# Questions for an antibody facing a PqqD family protein

What is the target? It is a PqqD family protein from Nocardiaceae, and the sequence below may be only one domain of it. PqqD itself is best known for carrying the precursor peptide in the making of the cofactor PQQ.

Target sequence: MQLRSQDLAVSQLDDETVLLDLRKSSYISIKGSGVELVRLLSDNRSETDLVSALVAKFDVGEAQAATDVRQFLDGMRDRGLLDE

What does the binder look like at the outset? It is an antibody Fv, a VH paired with a VL, numbered straight along each chain.

Starting binder, VH and VL: VH: QVQLVQSGAEVKKPGSSVKVSCKASGGSIRKQLISWVRQAPGQGLEWMGWIFLLFDAENYAQKFQGRVIITADESSNTAYMELNSLKSEDTAVYYCAKFGVKEKKDPGMKELNVLDIWGQGTMVTVSS VL: DIVLTQTPLSLPVSLGDQASISCRSSQSLEDSDGETKLHWYLQKPGQSPKLLIYKVSNRHSGVPDRFSGSGSGTDFTLKISRVEAEDLGVYFCSQDGEYLITTFGAGTKLELK

The two are predicted to dock like this:
Amino acid sequence: MQLRSQDLAVSQLDDETVLLDLRKSSYISIKGSGVELVRLLSDNRSETDLVSALVAKFDVGEAQAATDVRQFLDGMRDRGLLDE
Amino acid sequence: QVQLVQSGAEVKKPGSSVKVSCKASGGSIRKQLISWVRQAPGQGLEWMGWIFLLFDAENYAQKFQGRVIITADESSNTAYMELNSLKSEDTAVYYCAKFGVKEKKDPGMKELNVLDIWGQGTMVTVSS
Amino acid sequence: DIVLTQTPLSLPVSLGDQASISCRSSQSLEDSDGETKLHWYLQKPGQSPKLLIYKVSNRHSGVPDRFSGSGSGTDFTLKISRVEAEDLGVYFCSQDGEYLITTFGAGTKLELK
């Protein structure tokens, strides 16, 4: 899975990632661990890849990381922001 | 909360140009999607275009393509709309407006998708 | 080229009346995710437009619950259950579905009989 390649602009700021979804005319501000997940999704990644990256980068257990990744991916899918 | 304050009323002759300013306060203009909308006396609202500095992006309504220039300056925290080759039918109140945050459906995500803050408007009168 | 058609263009009322304003789109405003970016504004005399309802039915902060929006696809309605003097002015529907291209209806003037 990766970020949608069409009609989606991305800007990485310090503590925030901003998505401009031209298809839906929406501006989306992402904070927290989602900043790292969006960065990784510039390339094709598995859910396992994302969980491992959160465990490696943040002080979080694997079970919590898996929950956080699932919630994040669900939010992205609900908005049509992923190419699978 | 971001607020938008526009420049004062102007009287112009046909064939001239006007540049209306829209100063933001309470937040950086760079992070704001600023739209320009006009309203001729006694008439409806007409979208002219938008600018979003964060993405170095803008878009113009087809009607105004080639006559309107929308810019923004981060250092002065100000957006501008310049309309060239003015005609009497360009007599209108000109508004700037920004997209605002409306829903927080997921933790760590905010979504902005509607014009919620408008400037006070700038009357531009074109007469000979 | 999305066209929004409002009816009526003028709506004379007495205070306390129910009021209903229609906005019809030349094509469906529903996106692939089922979202509809149809909004309503009130412009009082000498003022800038103020957001009332966004995404068909969501009241903006501070908007009284006597205002409600409904509709889907191409047909949308703004209702005021009990008109008050502060509700007088011009109501606009708008859409900004793709590429942040905004269109407005021509407006409906809510005025006293």

Where does it sit? VH lays Phe52, Leu54 and Phe55 of CDR-H2 over a greasy patch of the target that includes Val18, Leu20 and Tyr27. CDR-H3 runs beside the target strand holding Tyr27 and Ser29, and its Asp106 forms a salt bridge with the target's Arg79. VL covers the turn around Asp7, Leu22, Lys24 and Ser25.

How are effects judged? Structures and outcomes alike are computed, not measured: each reported effect rests on a structure prediction model's score for the interface. Each round edits the template, the best design so far.

## 1. What happens to affinity for the target when Met109→Thr is introduced into VH?

Affinity is predicted to rise, so the edit joins the template. Met109, in CDR-H3, packs against the target's Met76 and Arg79; Thr109 has only loose contact with Ser26, Tyr27, Ile28 and Arg79. Some contacts elsewhere vanish too, including Phe52 on Leu20. The contacts don't explain the gain, though a smaller side chain may simply suit this spot.

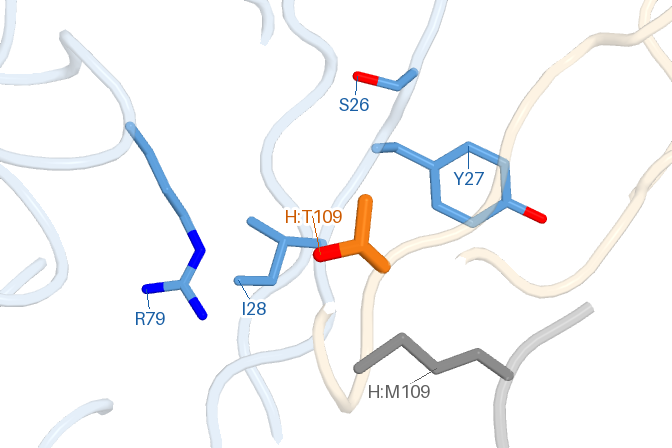
Met109→Thr in VH, old side chain gray and new one orange, near the target's Ser26, Tyr27, Ile28 and Arg79 in blue, with the old binder laid onto the new pose. These views use one predicted model apiece and draw its polar contacts as dashes; a bond that most other predictions lack is treated as absent in the text.

## 2. Would the VH Phe55→Leu variant outcompete the template for the target?

No, the prediction is that it would lose, and the template stays. Phe55, in CDR-H2, packs on the target's Ala9, Val18, Leu19, Leu20 and Tyr27. Leu55 keeps Ala9, Val18 and Leu20 and adds Val10 and Ser11, but gives up Leu19 and Tyr27. Leucine is smaller and has no aromatic ring, which probably makes it a poorer filler here.

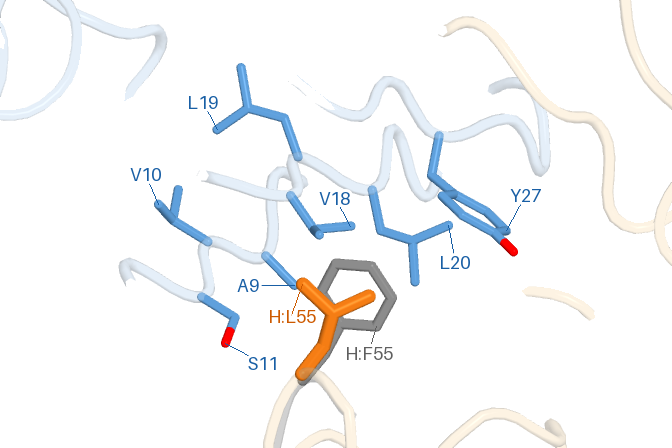
Phe55→Leu in VH, with the target's Ala9, Val10, Ser11, Val18, Leu19, Leu20 and Tyr27.

## 3. Would you keep or drop Phe52→Leu + Phe55→Leu + Asp106→Asn in VH with Ser32→Ile in VL?

Drop it; binding is predicted to suffer badly. Leu55 repeats the exchange of the previous round. Leu52 loses Phe52's packing on the target's Tyr27 and only grazes Leu20. Asn106 is neutral, so the salt bridge with Arg79 goes. VL residue 32 stays at the fringe, near Lys24. Lost packing and lost charge pairing plausibly add up, but the round cannot divide the blame.

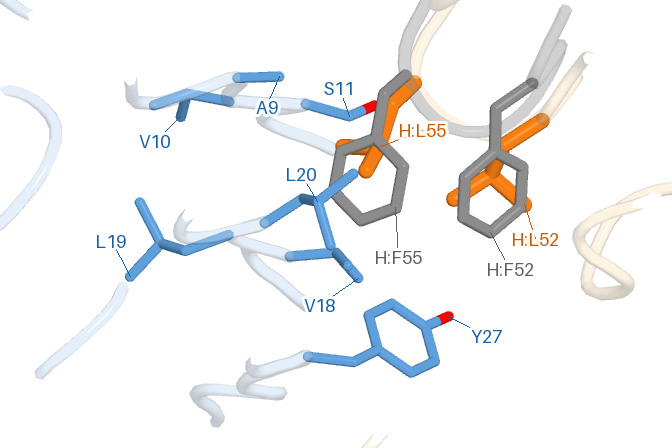
Phe55→Leu and Phe52→Leu in VH, with the target's Ala9, Val10, Ser11, Val18, Leu19, Leu20 and Tyr27.

## 4. Which direction does binding move with Lys110→Tyr in VH + Glu98→Arg in VL?

Upward, by the prediction, and both edits enter the template. In CDR-H3, Tyr110 keeps what Lys110 had: backbone hydrogen bonding with the target's Tyr27 and packing on it. In CDR-L3, Glu98 packs on the target's Arg23; Arg98 still does, despite the like charge, and gains a salt bridge with Asp7. That new pairing of opposite charges may help, though the edits are not tested apart.

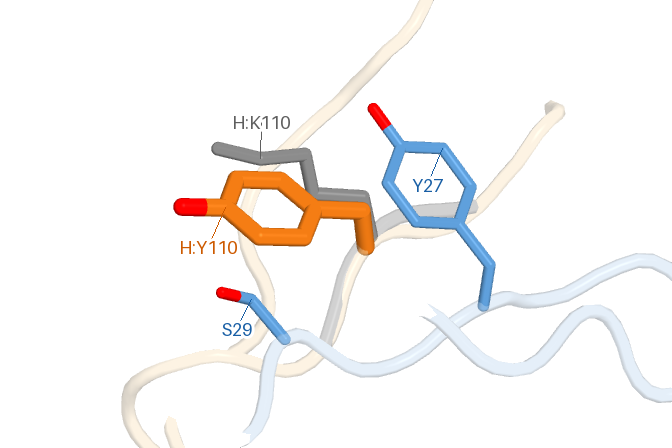
Lys110→Tyr in VH, with the target's Tyr27 and Ser29.

## 5. Can the Phe55→Trp + Tyr110→Trp + Leu112→Tyr (VH) + Ser32→Arg (VL) variant out-bind the template?

No, it is predicted to tie, so the template stays. The pose shifts. Trp55 trades Leu19 and Tyr27 of the target for Val10 and Ser11, and its side chain hydrogen-bonds to Val10's backbone. Trp110 no longer packs on Tyr27, Tyr112 loses Ser25, and VL Arg32 finds no lasting partner. Meanwhile VH Lys31 gains a salt bridge with the target's Glu16. Gains and losses may roughly cancel.

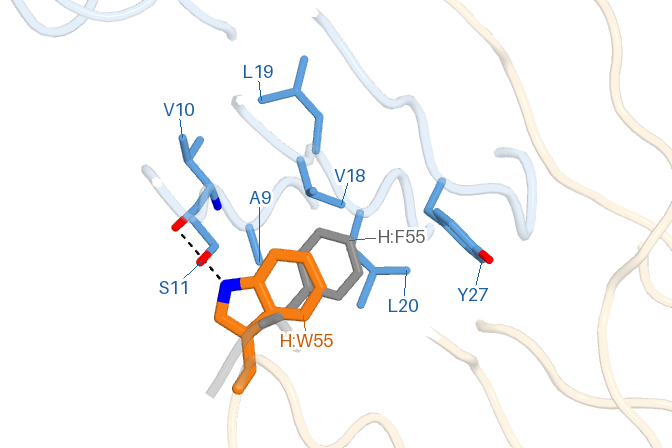
Phe55→Trp in VH, with the target's Ala9, Val10, Ser11, Val18, Leu19, Leu20 and Tyr27.

## 6. What happens to affinity when Thr109→Val is introduced into VH?

Affinity is expected to hold steady, and the template keeps Thr109. Either side chain packs on the target's Ile28. A backbone hydrogen bond from VL Gly97 to the target's Ser25 disappears, without visible cost. The two side chains are close in size, which may matter more here than polarity.

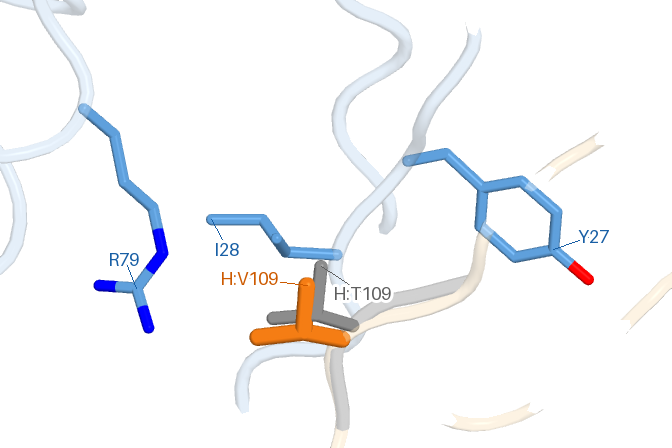
Thr109→Val in VH, with the target's Tyr27, Ile28 and Arg79.

## 7. Would the VH Leu54→Met variant outcompete the template?

Plausibly not; the two look evenly matched in the prediction, and Leu54 remains. This CDR-H2 residue's backbone hydrogen bond to the target's Ser11 survives, as does its packing on Tyr27. Met54 touches Leu13 where Leu54 touches Val18. One greasy side chain of similar bulk seems to stand in for another.

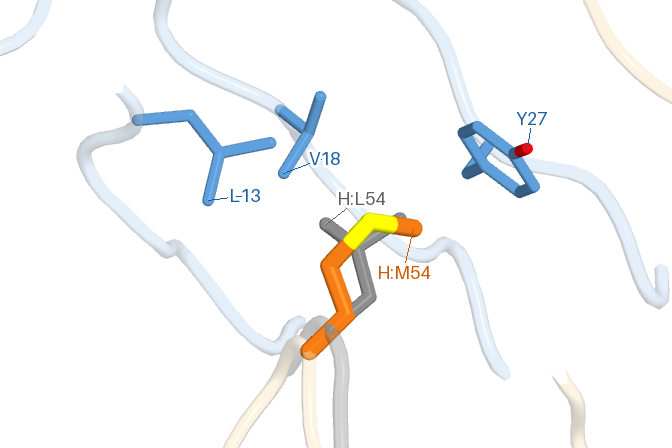
Leu54→Met in VH, with the target's Leu13, Val18 and Tyr27.

## 8. Would you keep or drop Phe55→Lys + Thr109→Ser + Leu112→Ser in VH with Tyr99→Asp in VL?

Drop it; predicted binding suffers heavily. The pose shifts, and Lys55 and Ser109 are left without lasting target contacts. Ser112 loses Leu112's packing on Ser25 and Tyr27. In VL, Tyr99 hydrogen-bonds to the target's Asp7 and packs on it, whereas Asp99 sets a second negative charge nearby. Greasy contact gives way to polar or charged groups, a likely cause, though no single edit can be blamed.

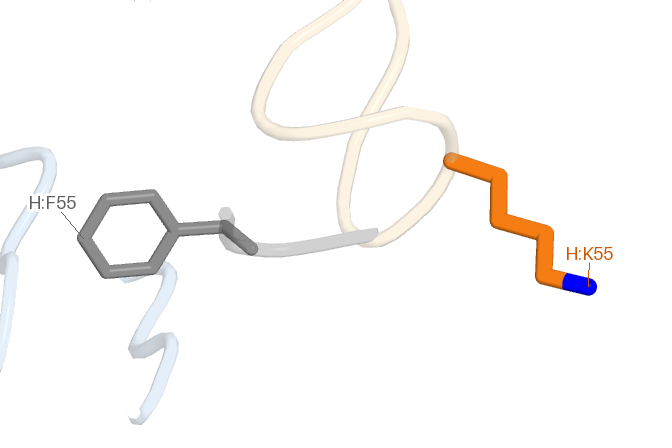
Phe55→Lys in VH, with the old binder laid onto the new pose and no target residue close enough to be drawn.

## 9. Which direction does binding move with Phe99→Trp + Val101→Ile + Asn113→Val in VH and Tyr99→Gly in VL?

Upward, by the prediction, and all four edits enter the template. VH residues 99 and 113 have no lasting target contact before or after, and Ile101 packs on the target's Tyr27 as Val101 does. VL Gly99 gives up Tyr99's contacts with Asp7 and its packing on Leu22, keeping the backbone hydrogen bonding with Leu22. Its neighbors Arg98 and Leu100 now pack on Asp7 and Leu22 respectively. Perhaps the small glycine leaves them room, but the gain belongs to the group.

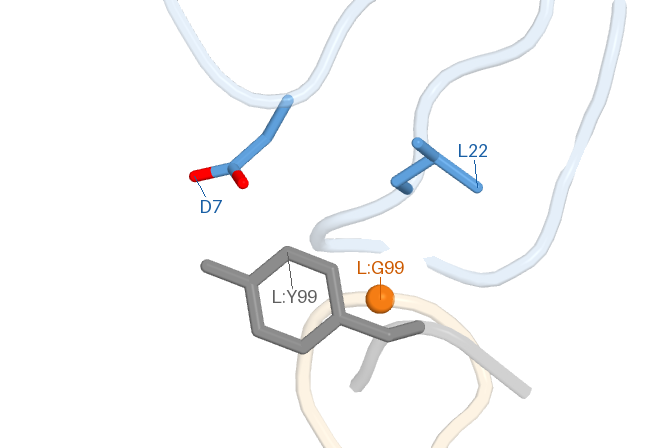
Tyr99→Gly in VL, with the target's Asp7 and Leu22.

## 10. Can the VH Phe52→Tyr variant out-bind the template?

No, it is predicted to tie, and Phe52 stays. Tyr52 still packs on the target's Leu20 but not on Tyr27, and VH Leu54 and Ile101 let go of Tyr27 as well. The contact list alone would suggest a loss, so it does not explain the tie; the aromatic ring common to both may be what counts.

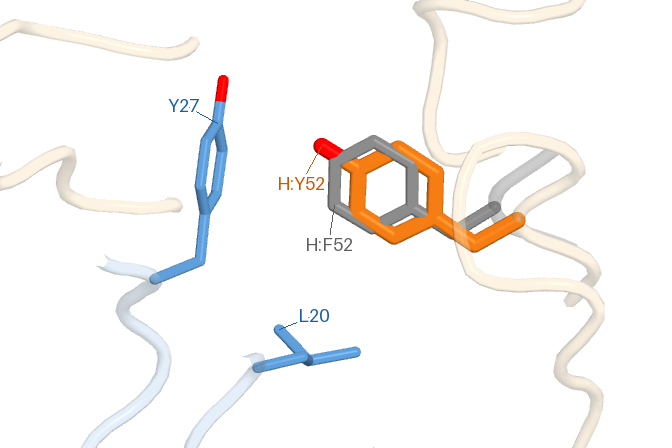
Phe52→Tyr in VH, with the target's Leu20 and Tyr27.

## 11. What happens to affinity when Gly108→Glu + Thr109→Asp + Tyr110→Asp enter VH and Ser32→Gln enters VL?

Affinity is predicted to fall, and the template is unchanged. Glu108 loses Gly108's backbone hydrogen bonding with the target's Ser29, and Asp109 loses Ile28. Asp110 gives up Tyr27 for a salt bridge with Arg79, while Asp106 loses its own. The new charge pair seems to replace the old one rather than add to it. VL residue 32 plays no clear part.

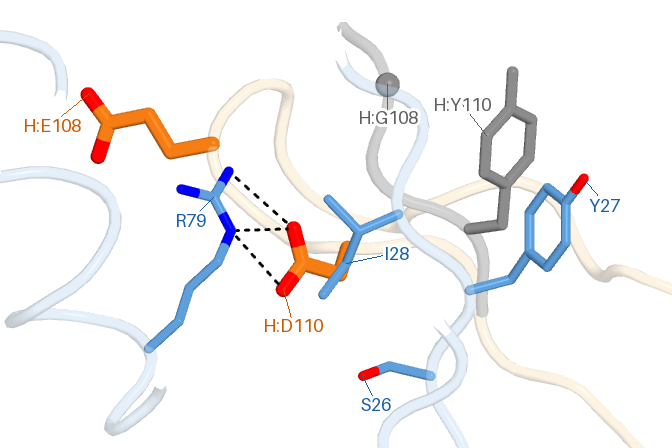
Tyr110→Asp and Gly108→Glu in VH, with the target's Ser26, Tyr27, Ile28 and Arg79 and the old binder laid onto the new pose.

## 12. Would the VL Lys37→Arg variant outcompete the template?

Plausibly not; the prediction has them level, and Lys37 stays. In CDR-L1, Lys37 lies loosely by the target's Lys24 and Ser25, and Arg37 just brushes Ser25. The charge is the same and the contact slight, so little probably depends on this edit.

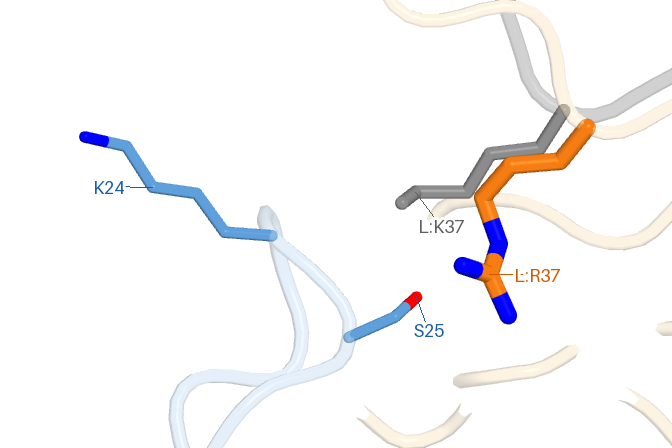
Lys37→Arg in VL, with the target's Lys24 and Ser25.

## 13. Would you keep or drop Phe52→Leu + Leu54→Ala + Phe55→Tyr in VH with Ser32→Ala in VL?

Drop it; binding is predicted to suffer severely. Ala54 loses the backbone hydrogen bond to the target's Ser11 and the packing on Val18 and Tyr27. Leu52 keeps Leu20 but not Tyr27. Tyr55 holds Val18 and moves onto Ser11 and Leu13, leaving Ala9, Leu19, Leu20 and Tyr27. A new salt bridge from VH Lys31 to Glu16 evidently doesn't compensate. Shrinking the greasy surface is a likely cause, shared among the edits.

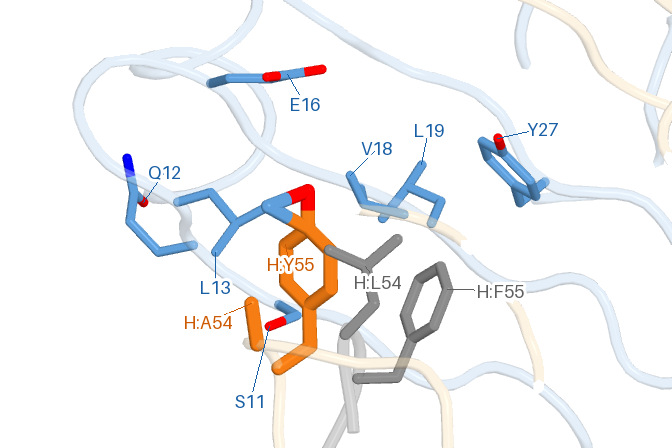
Phe55→Tyr and Leu54→Ala in VH, with the target's Ser11, Gln12, Leu13, Glu16, Val18, Leu19 and Tyr27.

## 14. Which direction does binding move with Tyr110→Glu in VH + Gly99→Ala in VL?

Sharply downward, by the prediction, so the template stays. Glu110 no longer packs on the target's Tyr27, and its backbone hydrogen bonding moves to Ser29. VL Ala99 keeps Leu22 and even adds a backbone hydrogen bond to Ser25. An acidic side chain is probably a poor match for Tyr27's aromatic surface, though the alanine's share is unknown.

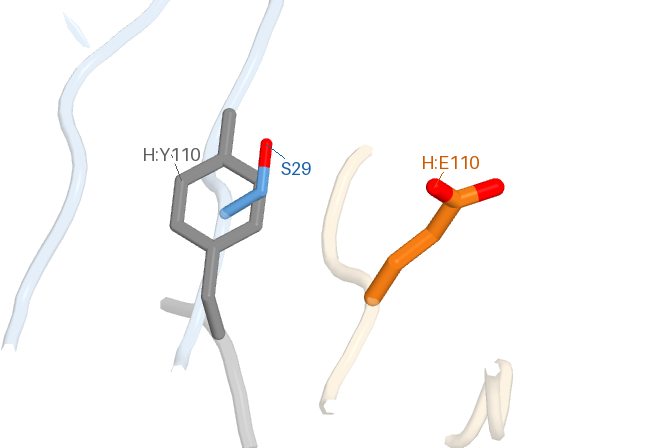
Tyr110→Glu in VH, with the target's Ser29 and the old binder laid onto the new pose.

## 15. Can the Tyr110→Lys + Leu112→Lys (VH) + Lys37→Tyr + Arg98→Glu (VL) variant out-bind the template?

No, it is predicted to fall far short. Lys110 keeps Tyr110's contacts with the target's Tyr27, and Lys112 loses only the packing on Ser25. VL Tyr37 gains packing on Ser25. Glu98, however, swaps a salt bridge with Asp7 for a like charge beside it. That reversal is a plausible contributor, but the four edits are not separated.

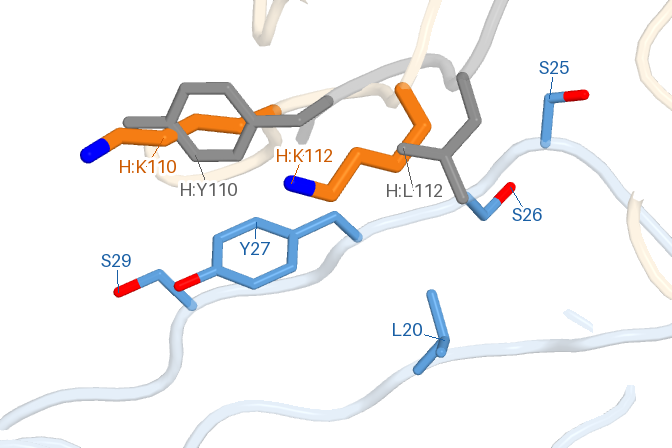
Leu112→Lys and Tyr110→Lys in VH, with the target's Leu20, Ser25, Ser26, Tyr27 and Ser29.

## Which design stands at the end?

The best is the template from round 9, predicted to bind far better than the start. It carries Phe99→Trp, Val101→Ile, Met109→Thr, Lys110→Tyr and Asn113→Val in VH, and Glu98→Arg and Tyr99→Gly in VL.

Final binder, VH and VL: VH: QVQLVQSGAEVKKPGSSVKVSCKASGGSIRKQLISWVRQAPGQGLEWMGWIFLLFDAENYAQKFQGRVIITADESSNTAYMELNSLKSEDTAVYYCAKWGIKEKKDPGTYELVVLDIWGQGTMVTVSS VL: DIVLTQTPLSLPVSLGDQASISCRSSQSLEDSDGETKLHWYLQKPGQSPKLLIYKVSNRHSGVPDRFSGSGSGTDFTLKISRVEAEDLGVYFCSQDGRGLITTFGAGTKLELK

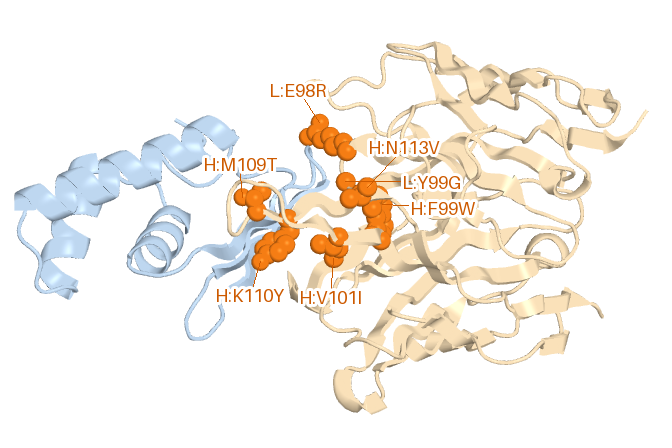
The whole final complex, target pale blue and binder pale orange, with side chains that differ from the start as orange spheres.

## What does this target want from a binder?

Above all, the predictions favor a greasy CDR-H2 over Val18, Leu20 and Tyr27 of the target. VH position 55 wants a large aromatic: phenylalanine beats leucine directly, tryptophan appears in a tie, and tyrosine and lysine appear only in heavily losing groups. Position 54 accepts leucine or methionine, and position 52 phenylalanine or tyrosine; cutting them down to alanine or leucine goes with large losses, always in company.

In CDR-H3, position 109 suits threonine or valine. Position 110 is best kept as tyrosine and away from acids, and leucine is the safe choice at 112. Asp106 is worth keeping opposite Arg79, as is Gly108 beside Ser29, though neither is tested alone.

In VL, a positive residue at 98 suits Asp7, and glycine at 99 belongs to the best design. Avoid negative charge near Asp7. Position 37 tolerates lysine or arginine, and position 32 hardly meets the target.